The binder, an antibody Fv, covers a patch of strands and flanking loops on the mitochondrial 10 kDa heat shock protein, a surface mixing nonpolar and charged side chains. Every structure and binding outcome here comes from a computer model rather than an experiment.

Target sequence: IKFLPLFDRVLVERFTAETVTKGGIMLPEKSQGKVLQATVVAVGPGSVTQKGEIHPVSVKVGEKVLLPEYGGTKVILDDKDYFLFRDADILGKYVE

Starting design: VH: QVQLQQSDAELVKPGASVKISCKASGYTLPVFLMHWVKQKPEQGLEWIGYIAIENGDTKYNEKFKGKATLTADKSSSTAYMQLNSLTSEDSAVYFCKMFPQRYWGQGTTLTVSS VL: DIVMTQSQKFMSTSLGNRVSVTCKASQNILNQLAWFQQKPGQSPKTLIYSASKRASGVPDRFTGSGSGTDFTLTINNVQSEDLAEYFCQQEMMHPETFGGGTKLEIK

This is the structural model for those sequences.
Amino acid sequence: IKFLPLFDRVLVERFTAETVTKGGIMLPEKSQGKVLQATVVAVGPGSVTQKGEIHPVSVKVGEKVLLPEYGGTKVILDDKDYFLFRDADILGKYVE
Amino acid sequence: QVQLQQSDAELVKPGASVKISCKASGYTLPVFLMHWVKQKPEQGLEWIGYIAIENGDTKYNEKFKGKATLTADKSSSTAYMQLNSLTSEDSAVYFCKMFPQRYWGQGTTLTVSS
Amino acid sequence: DIVMTQSQKFMSTSLGNRVSVTCKASQNILNQLAWFQQKPGQSPKTLIYSASKRASGVPDRFTGSGSGTDFTLTINNVQSEDLAEYFCQQEMMHPETFGGGTKLEIK
Repeated sequence: IKFLPLFDRVLVERFTAETVTKGGIMLPEKSQGKVLQATVVAVGPGSVTQKGEIHPVSVKVGEKVLLPEYGGTKVILDDKDYFLFRDADILGKYVE
Repeated sequence: QVQLQQSDAELVKPGASVKISCKASGYTLPVFLMHWVKQKPEQGLEWIGYIAIENGDTKYNEKFKGKATLTADKSSSTAYMQLNSLTSEDSAVYFCKMFPQRYWGQGTTLTVSS
Repeated sequence: DIVMTQSQKFMSTSLGNRVSVTCKASQNILNQLAWFQQKPGQSPKTLIYSASKRASGVPDRFTGSGSGTDFTLTINNVQSEDLAEYFCQQEMMHPETFGGGTKLEIK
């Protein structure tokens, strides 16, 4: 099964929180902080303006971004977690 | 399961060009990057760059600008890497690697020999 | 460029043992570190991404840990099929860069 974001939606892979301490102890899930950094893994075609024009999303696949503290829809593909955001809700991207 | 099938080994003369292919199948995310990696025995691995299959956007390692040209055919899910002006330093195994579904191709051996 | 260093070029162990392969980055790469396995005559196989997440189909005896600059791949209960070379790869910045590899022998 294939997944494509619609409109101005952006699919991301979050940077993961540490699950094991340096001493090898497994951290409980609730103690793992929410990481707001992510990598873009898929983008929709963009939003449609009132004039019928396509306004493309602001990010590209492979770019690293900063996410809001809340929001996003979890999407599970091949037992891996991804998160879907609207383009406008992404706070920024890191440039090299 | 994702599979990346690369084209066969090449034996070529110095100064020639070669075009290596990588065909993707079985992926869940049809908007992906195809990375290319050079591996030489004893010298390790080097990242060449990537191409976005959806729209052809590329990013290159500065070291390989002018040496490598990345293209893609979205309809066949195939990425290509052309290597120009070949010398013995280009003899290596070249891999494609998909992102975000981090699968690797089987490698294509390039031998540049007079 | 970010230099990735695997200080152990060779390691030797026995079946059932635990081994740890280390990788150091020359600057902070957060958790953007992958580990992959390469066996002669086979495609490389990604084991770990984001420092600690196992790729699909990878046995849970493979674990990844670390963040920032110091990373470890741990193989518990080493099996004969684990004879391979292991590489780290940083995915934080372009150009992406690789460790020099660690060859694991099983006696």

Residues are numbered sequentially along each chain, without an antibody numbering scheme. Binder residues are marked VH or VL, and unmarked residues belong to the target. Each trial modifies the parent sequence, meaning the best design so far.

## Trial 1

How do VH Gln101Leu and VL Gln32Val together affect this binder compared with the starting design? The variant is predicted to outperform it and becomes the parent sequence.

In CDR-H3, VH Gln101 hydrogen-bonds to Asp78, whereas leucine packs against Asp78 and Lys80. In CDR-L1, VL Val32 keeps glutamine's contact with Phe15 but gives up its hydrogen bond to Lys64. Nonpolar packing may suit these sites, though neither substitution can be credited separately.

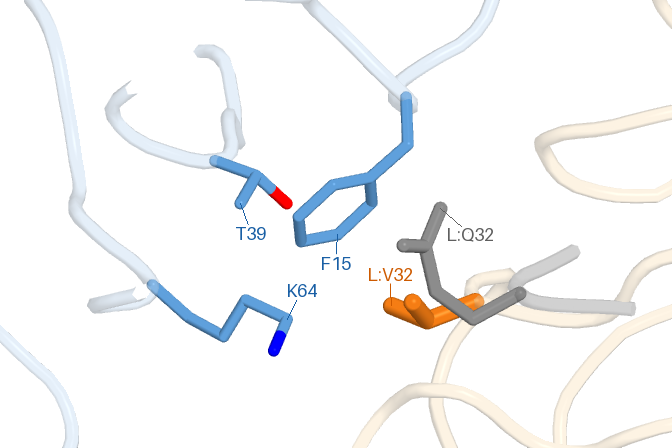
VL Gln32Val near Phe15, Thr39 and Lys64, with the old side chain gray, the new one orange and target residues blue. In every panel, a dashed line is a polar contact in that particular model; the discussion ignores those that don't recur across predictions.

## Trial 2

Can the VL Val32Ile variant out-bind the parent sequence? No, it is predicted to fall short.

Isoleucine keeps the Phe15 contact and reaches Lys64. However, VL Leu30 loses Phe15, VL Met92 loses its packing on Lys64, and VL Lys53 loses a hydrogen bond to the Arg14 backbone. The extra carbon may displace its neighbors.

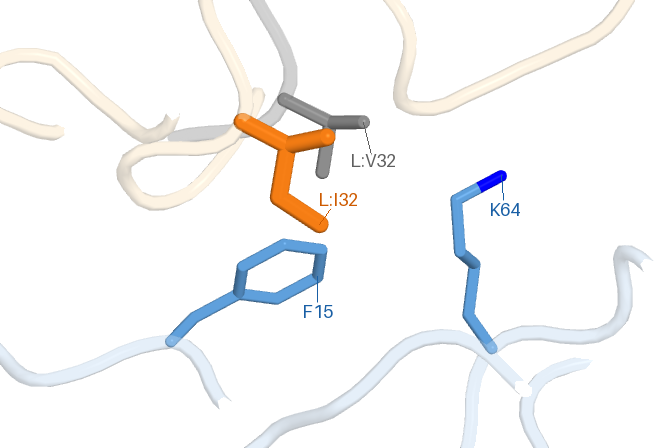
VL Val32Ile beside Phe15 and Lys64.

## Trial 3

After VL Val32Ser, does predicted binding go down? Yes, it does.

Serine only grazes Gln37 and Lys64, and neither it nor VL Leu30 packs on Phe15. Valine stays, apparently offering enough nonpolar surface for that aromatic ring without crowding the site.

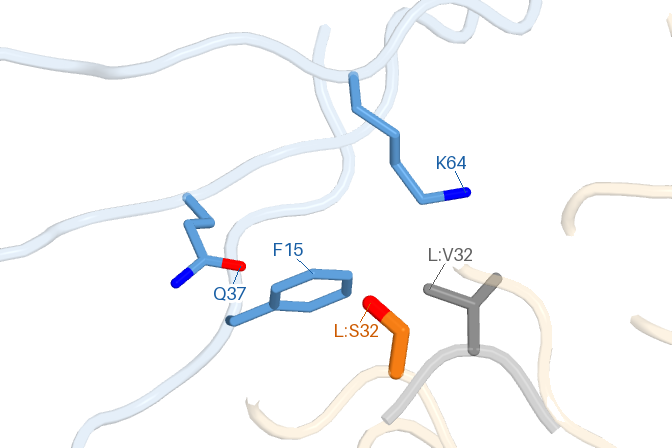
VL Val32Ser with Phe15, Gln37 and Lys64.

## Trial 4

What is the predicted effect of VH Val31Gln on binding? Positive, so the substitution is carried forward.

This CDR-H1 position still packs on Ala42, and the longer glutamine adds a hydrogen bond to the Val43 backbone. VH Leu29 also regains Leu77 and VH Asp57 a salt bridge with Lys60, while a few other contacts lapse. The benefit may come from these combined shifts.

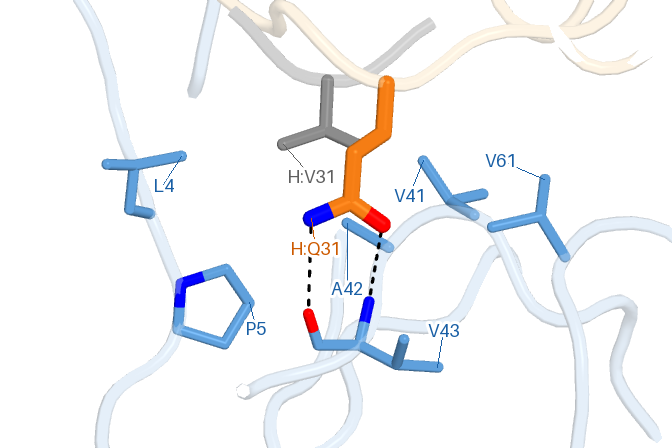
VH Val31Gln near Leu4, Ala42 and Val43.

## Trial 5

How does the binder fare with VH Leu33Glu and VH Tyr50Val? It is predicted to do far worse than the parent sequence.

VH Leu33, in CDR-H1, packs on Val61, which VH Tyr50 in CDR-H2 only brushes. The variant has no reliable modelled pose, so its contacts are unknown. A charge against nonpolar Val61 could be costly, but losing the tyrosine may matter too.

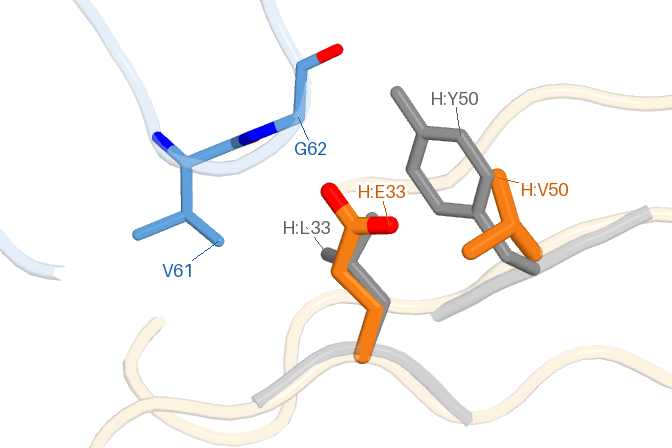
VH Leu33Glu and VH Tyr50Val laid onto the parent sequence's pose, near Val61 and Gly62.

## Trial 6

Can VH Leu101Ile beat the parent sequence? No, the two roughly tie in predicted binding.

Leucine packs on Asp78, while its isomer makes only glancing contact with Lys80 and Tyr82. That particular packing therefore seems dispensable, although leucine is retained.

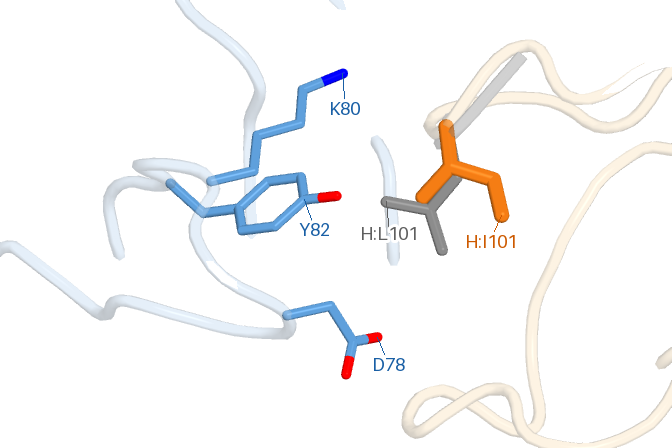
VH Leu101Ile with Asp78, Lys80 and Tyr82.

## Trial 7

Do VH Leu29Lys and VH Leu101Tyr lower predicted binding? Yes, by a large margin.

VH Leu29, in CDR-H1, rests against Phe3, Leu11 and Leu77. Lysine leaves this nonpolar cluster, packing on Val41 and Ala42 and hydrogen-bonding to the Val41 backbone. VH Tyr101 keeps the Asp78 contact and adds a backbone hydrogen bond to Lys80. A charge among nonpolar residues is a plausible cause, but the tyrosine's bulk cannot be excluded.

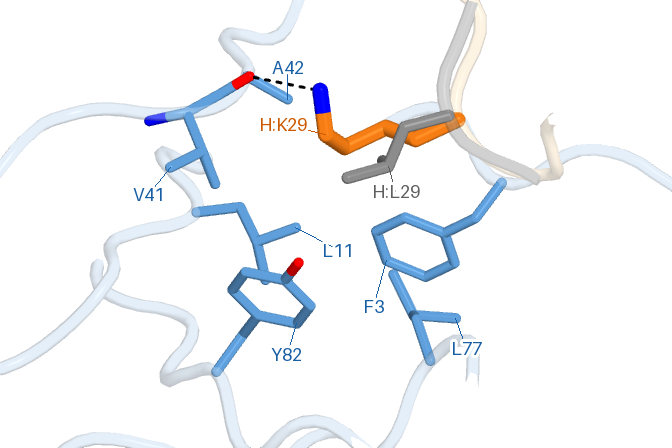
VH Leu29Lys among Phe3, Leu11, Val41, Ala42 and Leu77.

## Trial 8

What is the predicted effect of VH Thr28Asp with VH Arg102Asp? Strongly negative.

In CDR-H1, VH Thr28 hydrogen-bonds to Asp78 and pairs backbone to backbone with Phe3. Aspartate keeps that pairing and gains a bond to the Ile1 backbone, but puts a negative charge beside Asp78. In CDR-H3, VH Asp102 loses arginine's salt bridge with Glu13 and scarcely reaches Lys80. Either electrostatic change could account for the drop.

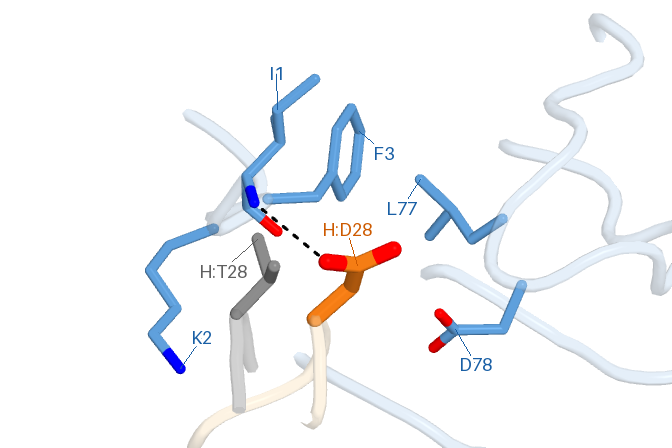
VH Thr28Asp near Ile1, Phe3 and Asp78.

## Trial 9

How does VL Met92Glu compare with the parent sequence? Its predicted binding is about the same, and methionine stays.

In CDR-L3, methionine has only slight contact with Lys64. Glutamate hydrogen-bonds to Gln37 and, through its backbone, to Lys64, while VL Lys53 loses its bond to Arg14. The gains and the loss may cancel.

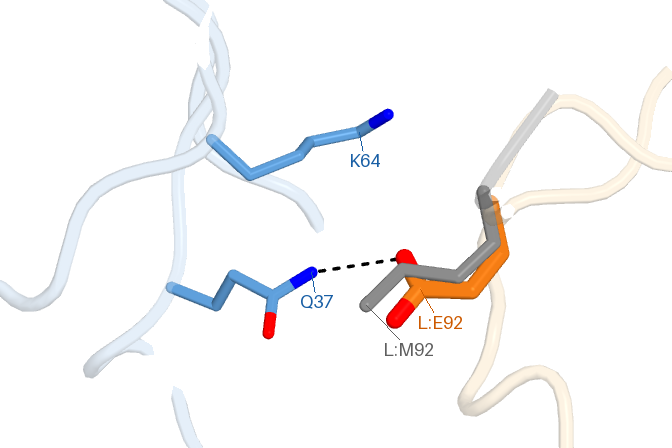
VL Met92Glu beside Gln37 and Lys64.

## Trial 10

Can the VL Ser56Lys variant out-bind the parent sequence? No, the prediction is a near tie, so it is set aside.

The CDR-L2 serine skims Asp78 and Asp79, whereas lysine packs on Asp79 and forms a salt bridge with it. Exposed ion pairs often add little because water competes for both partners, which may apply here.

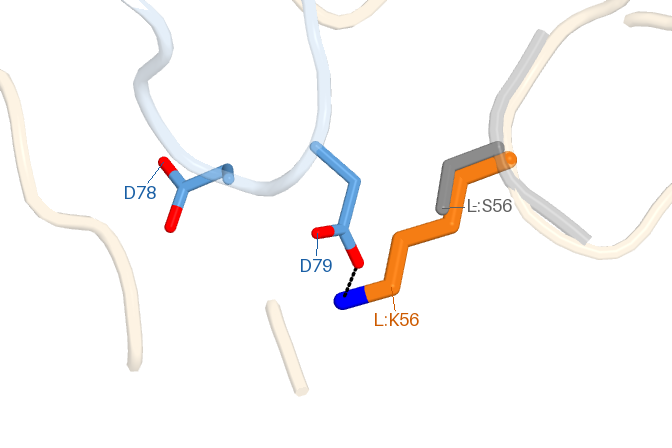
VL Ser56Lys beside Asp78 and Asp79.

## Trial 11

After VH Leu29Gln, does predicted binding fall? No, it stays about level, and leucine is kept.

Glutamine exchanges the packing on Phe3, Leu11 and Leu77 for contact with Lys2 and hydrogen bonds to the Ile1 and Phe3 backbones. VH Tyr27 and VH Thr28 lose hydrogen bonds to Lys2, Phe3 and Asp78. CDR-H1 seems to have a second way to hold the target's N-terminus, so lost leucine packing alone is unlikely to explain trial 7.

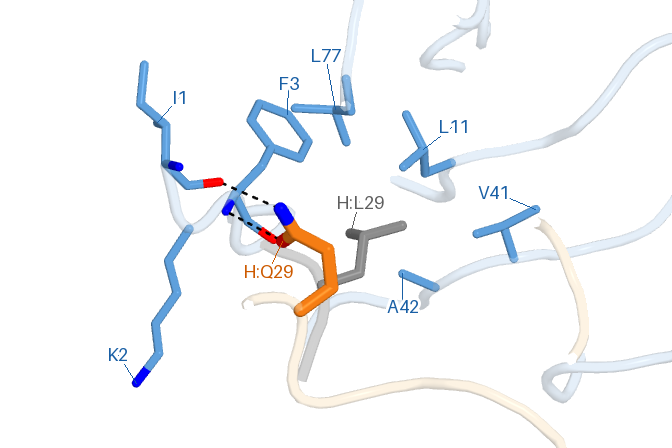
VH Leu29Gln with Ile1, Lys2, Phe3, Leu11 and Leu77.

## Trial 12

How does VH Gln31Tyr affect predicted binding? Negatively, so glutamine remains.

Tyrosine packs on Leu4 as well as Ala42, but loses the hydrogen bond to the Val43 backbone. The rigid, bulky ring may fit this site less well despite its added contact.

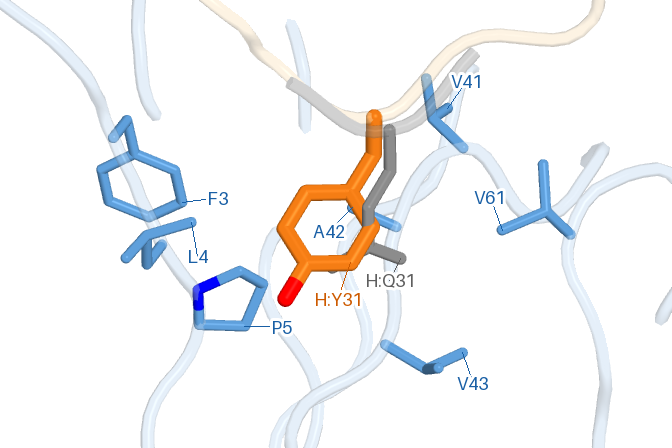
VH Gln31Tyr near Leu4, Ala42 and Val43.

## Trial 13

How do VH Gln31Ile and VL Leu30Ser affect the binder? Together they are predicted to roughly match the parent sequence, which is unchanged.

Like tyrosine, VH Ile31 packs on Leu4 and Ala42 without bonding to Val43. In CDR-L1, VL Ser30 touches Phe15 and Gln37 as lightly as leucine does. The Val43 bond may be replaceable by packing from a moderately sized side chain, although the paired substitutions could mask each other.

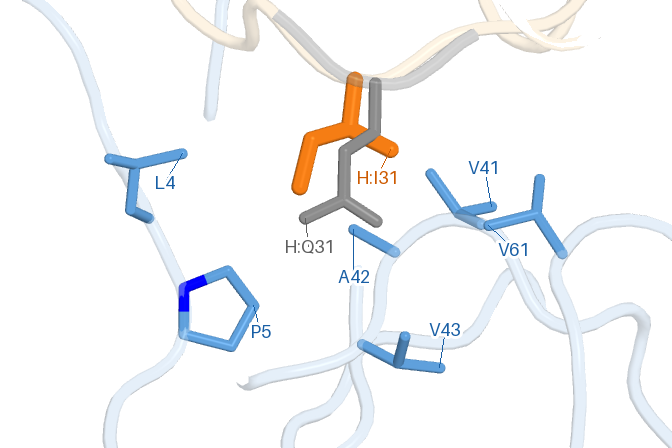
VH Gln31Ile near Leu4, Ala42 and Val43.

## Trial 14

Can a variant with VH Glu54Tyr and VL His94Thr out-bind the parent sequence? Yes, it is predicted to, and both substitutions are carried forward.

In CDR-H2, VH Glu54 has no lasting target contact, while tyrosine packs on Leu4. In CDR-L3, VL Thr94 keeps histidine's hydrogen bond to Glu96 and trades its packing for a backbone bond. VH Lys59 gains a salt bridge with Glu96 as VH Asp57 loses its bridge with Lys60. Covering nonpolar Leu4 and engaging Glu96 could each help, but their shares are unknown.

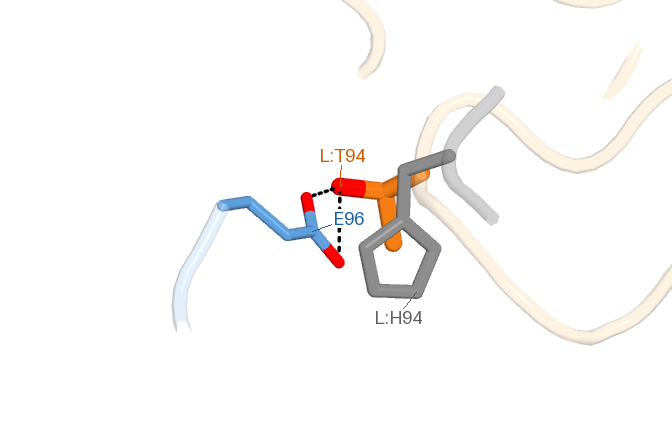
VL His94Thr beside Glu96.

## Trial 15

Does VH Leu33Asp reduce predicted binding? Yes, sharply.

Leucine packs on Val61, and with aspartate the model finds no dependable binding arrangement. This single substitution echoes trial 5 and suggests that an acidic side chain is poorly tolerated against Val61, perhaps because it must shed water without gaining a partner.

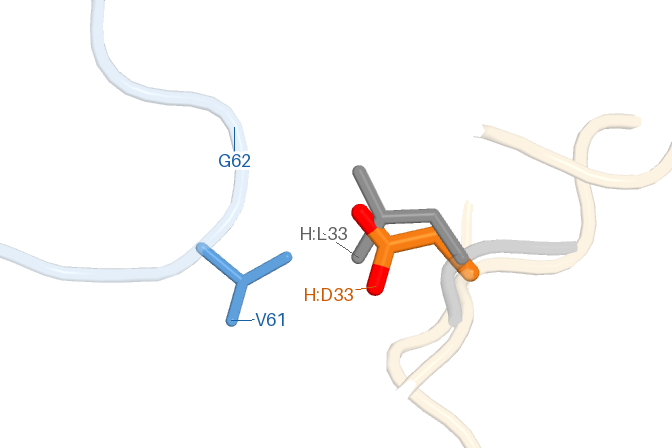
VH Leu33Asp laid onto the parent sequence's pose, near Val61 and Gly62.

## Trial 16

What is the predicted effect of VL Tyr49Leu? Negative, so tyrosine stays.

This framework tyrosine packs on Glu13 and Lys80, whereas leucine hardly reaches Lys80. Some contacts form with Thr16, but VH Pro100 loses its backbone bond to Lys80 and VH Tyr54 loses Leu4. The broad ring probably covers the two long target side chains better.

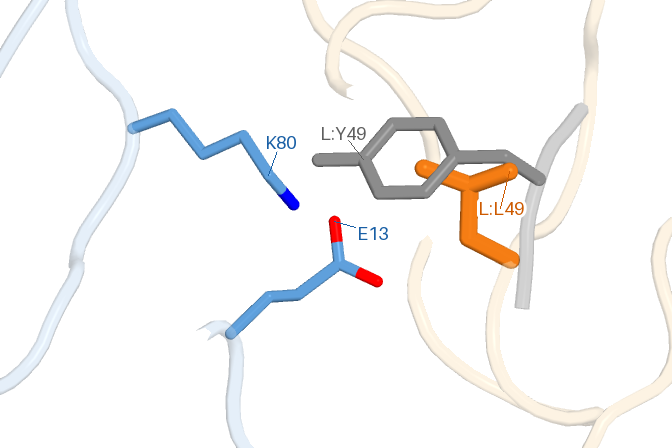
VL Tyr49Leu with Glu13 and Lys80.

## Trial 17

How do VH Tyr27Asp and VL Asn31Phe compare with the parent sequence? The pair is predicted to underperform it and is dropped.

In CDR-H1, VH Tyr27 packs on Lys2 and bonds to it through its backbone. Aspartate loses both contacts and sits near the like charge of Asp78, while VH Thr28 and VH Leu29 release Phe3. In CDR-L1, VL Phe31 keeps asparagine's packing on Phe15 and adds Val35, but loses the hydrogen bond to the Phe15 backbone. Repulsion from Asp78 is a plausible cause, though neither substitution is isolated.

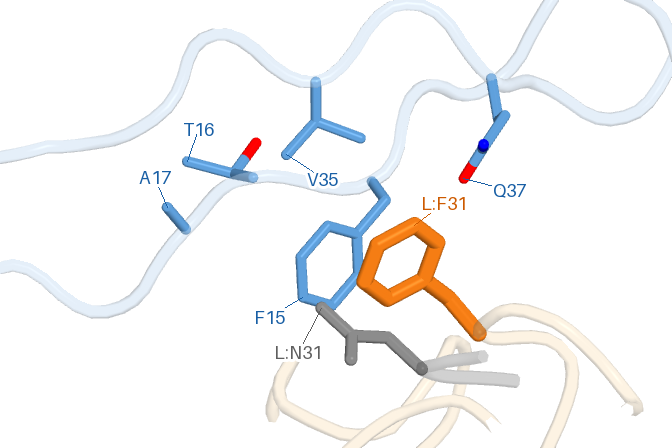
VL Asn31Phe near Phe15, Thr16 and Val35.

## Trial 18

Can VL Asn31Ala out-bind the parent sequence? Yes, it is predicted to, and it is adopted.

Asparagine packs on Phe15 and hydrogen-bonds to its backbone, while alanine makes only faint contact. The contacts do not explain this gain.

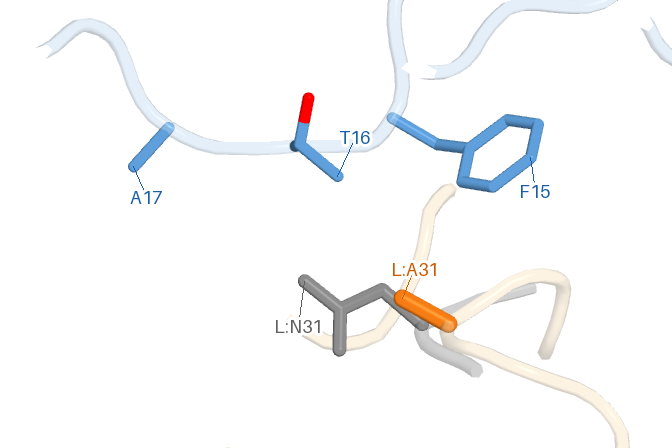
VL Asn31Ala near Phe15, Thr16 and Ala17.

## The best design

The trial 18 variant is the best overall, with a confidently modelled interface and far better predicted binding than the starting design. It carries VH Val31Gln, VH Glu54Tyr, VH Gln101Leu, VL Asn31Ala, VL Gln32Val and VL His94Thr.

Final design: VH: QVQLQQSDAELVKPGASVKISCKASGYTLPQFLMHWVKQKPEQGLEWIGYIAIYNGDTKYNEKFKGKATLTADKSSSTAYMQLNSLTSEDSAVYFCKMFPLRYWGQGTTLTVSS VL: DIVMTQSQKFMSTSLGNRVSVTCKASQNILAVLAWFQQKPGQSPKTLIYSASKRASGVPDRFTGSGSGTDFTLTINNVQSEDLAEYFCQQEMMTPETFGGGTKLEIK

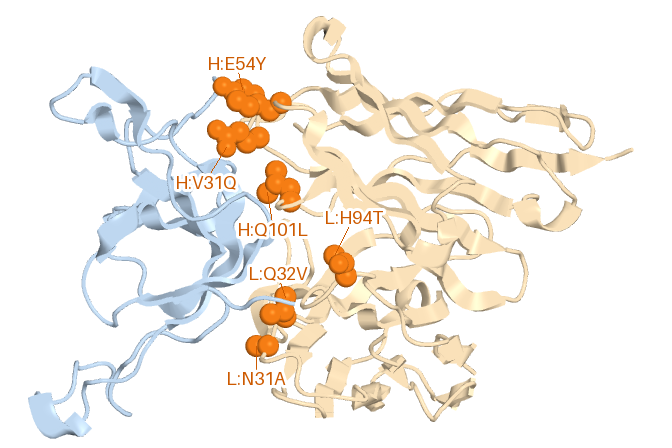
The whole final complex, with the target pale blue, the binder pale orange and side chains that differ from the start as orange spheres.

## What this target wants

The predictions favor nonpolar cover for the target's nonpolar patches: VH Leu33 on Val61, and VL Val32, rather than serine or isoleucine, on Phe15, with a small alanine at VL 31. VH Phe99 and VH Pro100 also cover Val41, though neither is varied.

CDR-H1 holds the target's N-terminal loop through VH Tyr27, VH Thr28 and VH Pro30, with leucine or glutamine at VH 29. Glutamine is favored over valine or tyrosine at VH 31, beside Ala42 and Val43.

Around the charged residues, the predictions favor aromatic VL Tyr49 against Glu13 and Lys80, and accept leucine or isoleucine at VH 101. The best design also pairs VH Arg102 with Glu13, holds Glu96 with VL Thr94 and VH Lys59, and covers Leu4 with VH Tyr54, although none of these is tested alone.

The clearest thing to avoid is an acidic residue at VH 33. Paired substitutions also argue, less firmly, against aspartate at VH 27, VH 28 or VH 102 and lysine at VH 29. Extra polar contacts at VL 56 or VL 92 bring no predicted gain.